Researcher: The target is arsenate reductase, with this sequence: MKVYGLRACDTCRKAIRALAEAGHDPVLVDVRETPLDDATRARFLDAFGERLLNTRSTTWRGLPEAERARPPGEILADHPAAMKRPVIETGTGALHLGWDAGVRSALL

The starting binder is an antibody Fv: VH: QVQLQESGAGLVKPSETLSLTCGVAGGSINNRLWSWIRQPPGKGLEWIGEIVVGVFADYNPSLKSRVTISVDTSKSQFSLKLSSVTAADTAVYYCARWRYNPVTRTKSSYWGQGTLVTVSS VL: DIQMTQSPSILSASVGDRVTITCRASQSVGNELAWYQQKPGKAPTLVIYDATNLQSGVPSRFSGTESGTEFTLTISSLQPDDFATYYCQQLFSLPKTFGQGTKLEIK

In silico complex, binder last:
């Protein structure tokens, strides 16, 4: 089970702790340290579309208006910290976005 | 039945390092989240920190610069080190874990019996 | 840090009484709150997890409620075994803070 996000992200760390507590074997993938390859980014965009952009992040809010207008895939390629986090990939390849009650019910 | 057992020196001198080990018996260490909690005599409970084995550890900010939690999976043990101790660090120290059972959808909390560590000159 | 304020600090009651212990969080913790029972010289034992769920083996006279940032532990009819100190703990954010405790004493 892979948890894609940032090492300092509280929500990502909270998800990892809960998954570990539930007997899963979560692995943190820090997207600044290990950028998504094109295939993985495309899979995430296919699953979530524009929901994958974290417009409330400091990274997003620091972008020029022209950058924010670019296609989401290009924004995330250049600014991985603008990705909404966590993205959780199960062993079967199922994808989940965030750590709300629906995601917790599905994974815990 | 999983059992946790704290061990280590019960008396530590001021400025030295408190060192405790939690042994895990009657089950596997395959749960990846383990915690340390302490209780000064006659006082309440304080969360020290926890480790997700192979991923990260998190510590109480009040202790962060002095505390390290580590795991030896080959021995089914995890450890606490607290440096530069003072009398304020005198407490009963507990190791603990949470377990989620996905079949019954229930949670359990397992605690060691606790070990008193006294910091005294 | 999230402060957990328990009340009362000491509660005197008789066998058969209904008692309620309150824990208030300084900010939202969702349902991520546990209640523990601790007897002298013993480790805490889990009573309630996720604010309202009884731990396996805990008598049904124990119940938990959640309303906003206020949580309660209720014992509907006290038994002699229930006289102990009770702690809440929030598990929502780090550090995973405990309340100061409520000592439940025989009247």

Where is the site?

Modeller: It centers on the target helix spanning Arg13 to Ala22, with the following loop and strand and the C-terminal Leu108. Binder residues carry H: or L: for heavy or light chain, target residues have no prefix, and numbering is sequential along each chain. The complexes are models, so every binding outcome is a prediction, not a measurement.

Researcher: With the starting design as the template, what do H:Val52→Leu, H:Arg105→Tyr and L:Phe92→Val do?

Modeller: Together they are computed to be strongly unfavorable. In the template, H:Val52 rests against Ile16 and Arg17, H:Arg105 grazes Ser105 and Leu108, and the L:Phe92 backbone hydrogen-bonds to Lys14. The mutant cannot be placed reliably, and no single mutation can be blamed.

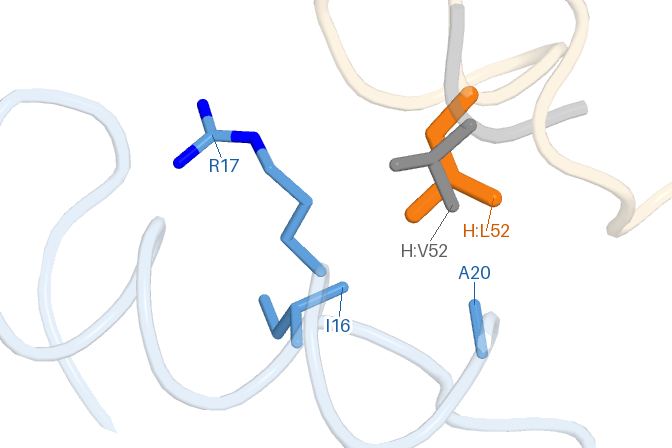
H:Val52→Leu beside Ile16, Arg17 and Ala20, with the old side chain gray, the new one orange and target residues blue. Each close-up shows one of several predicted models, with close polar atoms joined by dashes; the text goes by what most predictions agree on, which may be fewer bonds.

Researcher: What about L:Glu32→Tyr with L:Leu94→Phe?

Modeller: This pair is computed to be very unfavorable too. It removes the charge behind L:Glu32's salt bridge to Lys14 and enlarges a leucine lying against Arg17. Either could matter, but the mutant's binding geometry is uncertain.

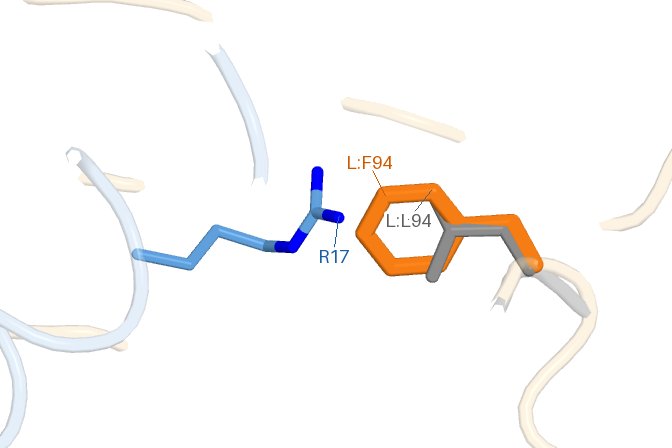
L:Leu94→Phe near Arg17, with the mutant overlaid on the template's pose.

Researcher: And H:Asn31→Gly with H:Pro102→Val?

Modeller: The computed effect is favorable, and this mutant becomes the template. H:Val102 packs against Leu108, where proline had no lasting contact, while position H:31 stays peripheral. H:Arg105 gains a hydrogen bond to the Leu108 backbone, H:Val52 reaches Ala20, and H:Arg32 shifts its packing from Asp25 to Gly23. Added hydrophobic contact plausibly helps, though neither mutation is isolated.

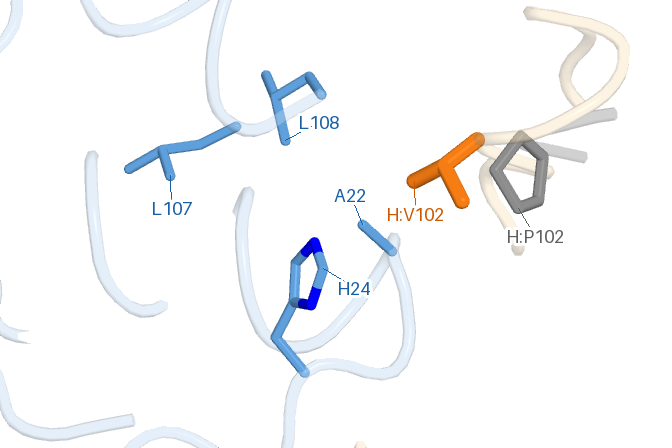
H:Pro102→Val with Ala22, His24, Leu107 and Leu108.

Researcher: How does H:Arg99→Phe fare?

Modeller: It is computed to be highly unfavorable. The arginine only brushes Glu21, and phenylalanine makes no stable contact, but neighboring H:Tyr100 loses its backbone hydrogen bond with Glu21 and H:Arg32 shifts again. The bulky ring may disturb how the loop sits.

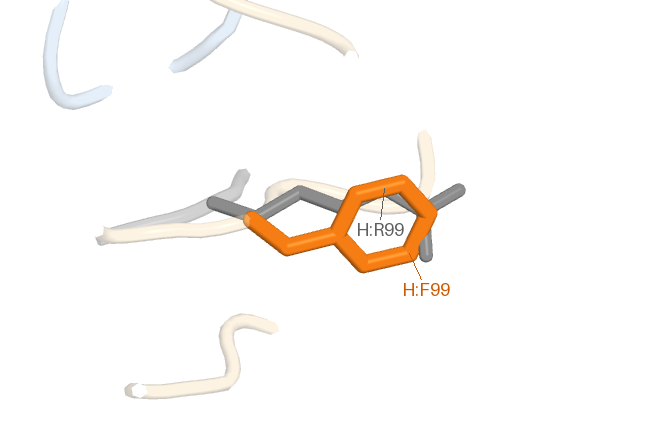
H:Arg99→Phe, with the template overlaid on the mutant's pose and no target residue close enough to draw.

Researcher: What happens with H:Ser28→Lys?

Modeller: This mutation is computed to be favorable and joins the template. Serine had no persistent contact, whereas lysine forms a salt bridge with Asp25. Its reach and positive charge seem to suit that acidic residue, although H:Val52 loses contact with Ala20.

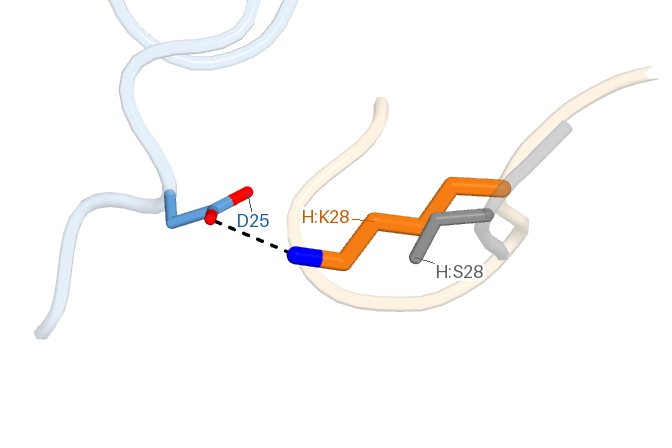
H:Ser28→Lys beside Asp25.

Researcher: And L:Lys96→Arg?

Modeller: It is computed to be neutral, so the template stays. Arginine adds a salt bridge with Glu21 but, like lysine, sits near the positive Arg17. Why the new bridge brings no net gain is unclear.

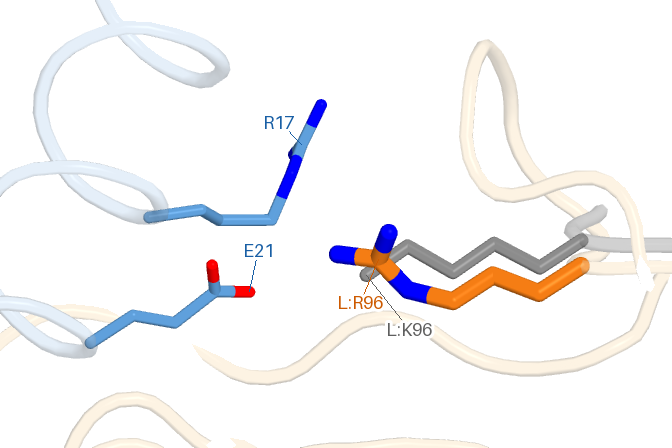
L:Lys96→Arg with Arg17 and Glu21.

Researcher: What does L:Gln55→Lys do?

Modeller: Predicted binding is essentially unchanged, and the mutation is not kept. Neither side chain engages the target steadily, so the added charge has no evident partner.

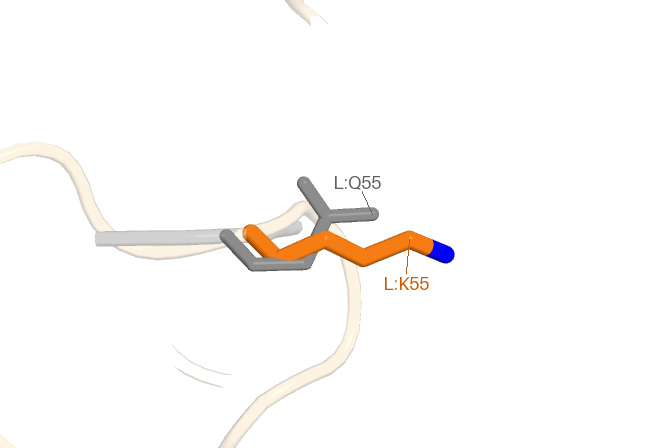
L:Gln55→Lys, with no target residue near enough to show.

Researcher: How about H:Asp58→Leu with L:Leu94→Thr?

Modeller: The computed result is strongly unfavorable. H:Asp58 forms salt bridges with Arg13 and Arg17, while leucine merely leans on Arg13. Packing against Arg17 also disappears at L:94, H:Val52 and H:Phe56. Dismantling the surroundings of Arg17 probably explains the loss, though each mutation's share is unknown.

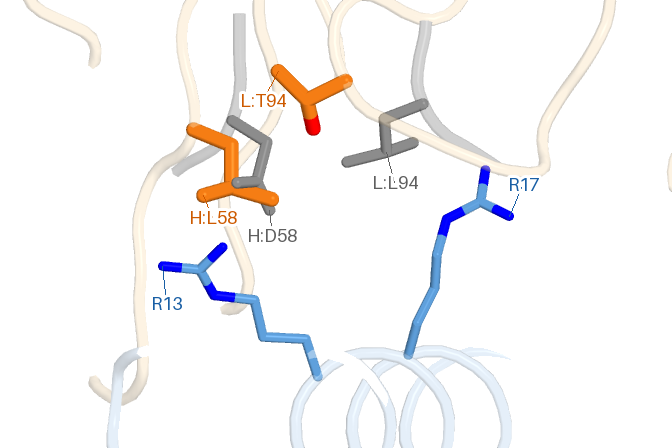
H:Asp58→Leu and L:Leu94→Thr with Arg13 and Arg17.

Researcher: And H:Lys28→Pro, L:Leu91→Tyr and L:Phe92→Asp together?

Modeller: They are computed to be about neutral, leaving the template unchanged. L:Asp92 keeps the backbone hydrogen bond to Lys14 and adds a salt bridge, while L:91 loses a faint touch there. Meanwhile, the Asp25 salt bridges from H:Lys28 and H:Arg32 vanish. Gains and losses may cancel.

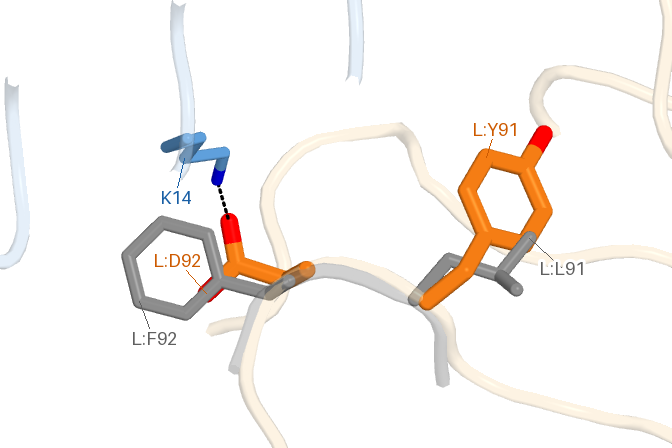
L:Phe92→Asp and L:Leu91→Tyr near Lys14.

Researcher: What comes of H:Val55→Met?

Modeller: It is computed to be unfavorable. Methionine keeps the Ile16 contact and extends to Pro26, Val27 and Leu28, but the hydrogen bond from the valine's backbone to Arg7 is lost. Broader packing apparently fails to compensate.

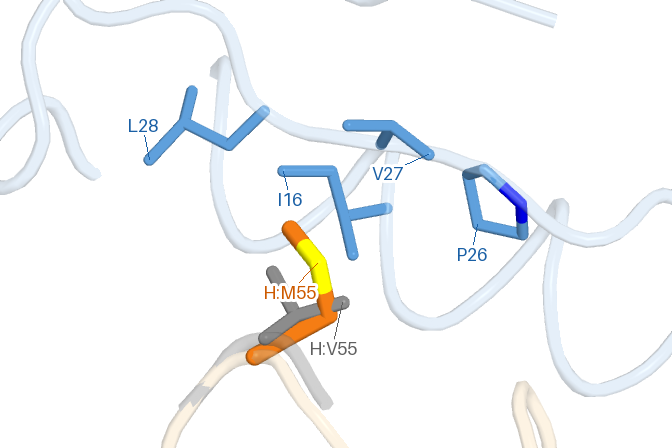
H:Val55→Met with Ile16, Pro26, Val27 and Leu28.

Researcher: And H:Leu33→Trp?

Modeller: That is computed to be very unfavorable. Leucine lies against Arg17 and Glu21 on the helix. The mutant has no dependable modeled arrangement, so a poor fit for tryptophan's shape is only an inference.

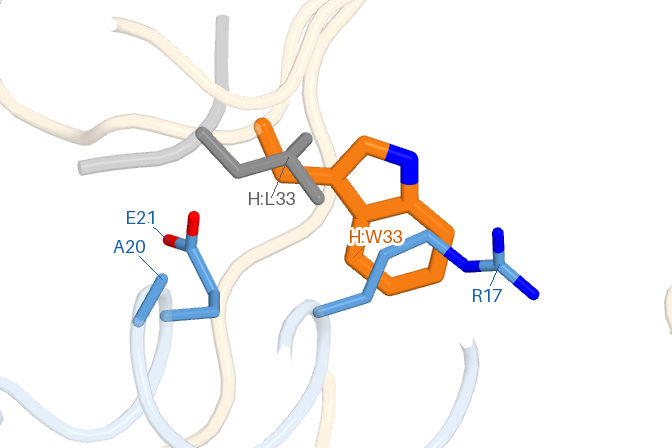
H:Leu33→Trp beside Arg17, Ala20 and Glu21.

Researcher: What about combining H:Arg99→Ala, H:Lys107→Arg and L:Lys96→Arg?

Modeller: The combination is computed to be favorable and becomes the template. H:Arg107 and L:Arg96 form salt bridges with Glu21, which neither lysine did, while H:Ala99 still only grazes it. H:Leu33 and H:Val52 gain packing against Ala20, and H:Arg32 hydrogen-bonds to the Gly23 backbone, though H:Arg105 loses its bond to Leu108. Since L:Lys96→Arg alone was neutral, the gain likely needs at least one of the heavy-chain mutations.

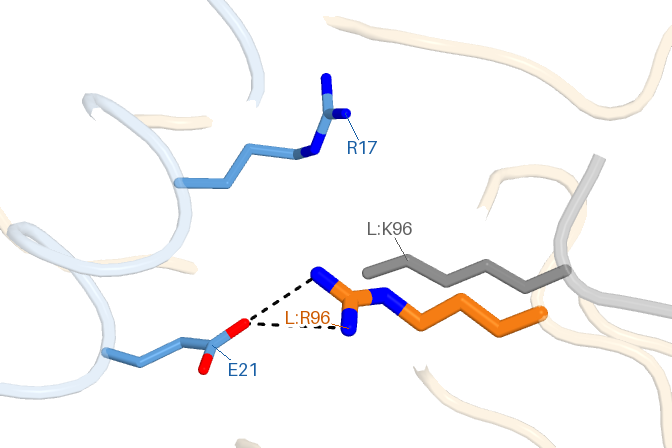
L:Lys96→Arg alongside Arg17 and Glu21.

Researcher: How does H:Val52→Phe turn out?

Modeller: A strongly unfavorable effect is computed. Valine nestles against Ile16, Arg17 and Ala20, and with phenylalanine no trustworthy complex emerges. The space may be too tight for larger residues, which would also fit the earlier mutant containing H:Leu52.

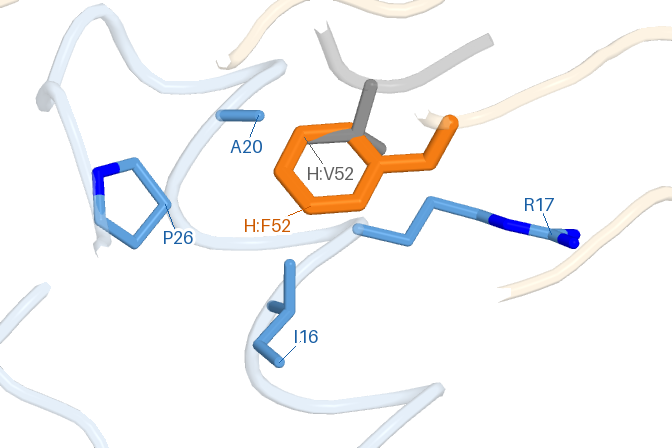
H:Val52→Phe with Ile16, Arg17, Ala20 and Pro26.

Researcher: And H:Arg105→Ile, L:Phe92→Leu and L:Ser93→Ala?

Modeller: This mutant is computed to be unfavorable. H:105 loses its glancing contacts with Ser105 and Leu108, and L:92 its backbone hydrogen bond to Lys14. L:93 has no steady contact either way. The lost bond may matter, but the mutations are not separated.

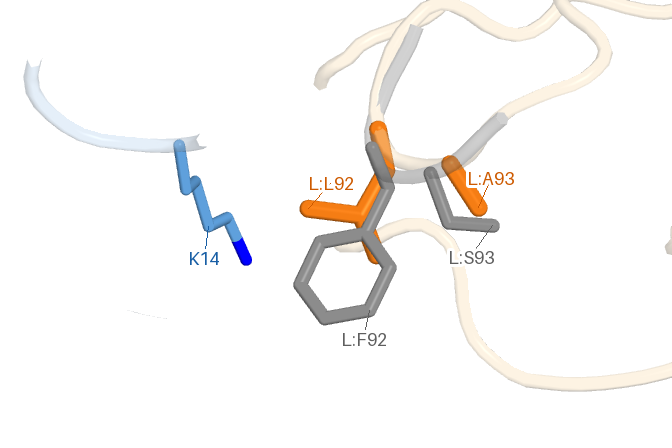
L:Phe92→Leu and L:Ser93→Ala near Lys14.

Researcher: What does H:Leu33→Ile do?

Modeller: It is computed to be highly unfavorable. Leucine contacts Arg17 and Ala20 in this template, and the mutant cannot be positioned with confidence. Isoleucine is the same size but branches nearer the backbone. Taken with tryptophan, this suggests the position depends on leucine's particular shape.

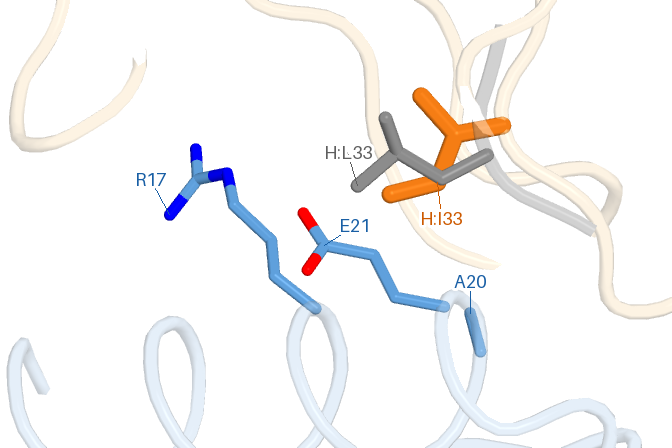
H:Leu33→Ile beside Arg17, Ala20 and Glu21.

Researcher: Which design is best overall?

Modeller: The one carrying H:Ser28→Lys, H:Asn31→Gly, H:Arg99→Ala, H:Pro102→Val, H:Lys107→Arg and L:Lys96→Arg. It is computed to be far more favorable than the start, with a confidently modeled interface. Its sequence is: VH: QVQLQESGAGLVKPSETLSLTCGVAGGKINGRLWSWIRQPPGKGLEWIGEIVVGVFADYNPSLKSRVTISVDTSKSQFSLKLSSVTAADTAVYYCARWAYNVVTRTRSSYWGQGTLVTVSS VL: DIQMTQSPSILSASVGDRVTITCRASQSVGNELAWYQQKPGKAPTLVIYDATNLQSGVPSRFSGTESGTEFTLTISSLQPDDFATYYCQQLFSLPRTFGQGTKLEIK

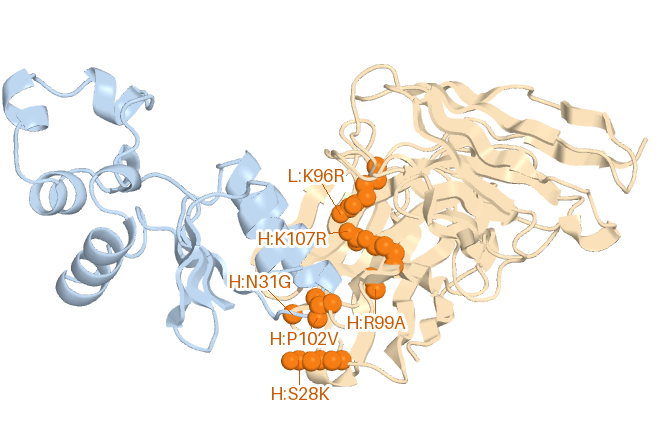
The whole final complex, with the target pale blue, the binder pale orange and side chains that differ from the start as orange spheres.

Researcher: So what does this target want from a binder?

Modeller: The predictions favor matched charges around a closely packed helix. Acidic H:Glu50 and H:Asp58 meet Arg17, with H:Asp58 also reaching Arg13. Long basic side chains face the target's acids: H:Lys28 and H:Arg32 at Asp25, and H:Arg107 and L:Arg96 at Glu21.

Against the helix, they favor leucine at H:33 and compact valines at H:52 and H:55, alongside hydrophobic H:Phe56, H:Trp98 and L:Leu94. H:Tyr100 and H:Val102 cover Leu108. They argue against reshaping H:Leu33, enlarging H:Val52 or H:Val55, placing phenylalanine at H:99, stripping contacts from Arg17, or sacrificing the backbone hydrogen bonds made by H:Val55, H:Tyr100 and L:Phe92.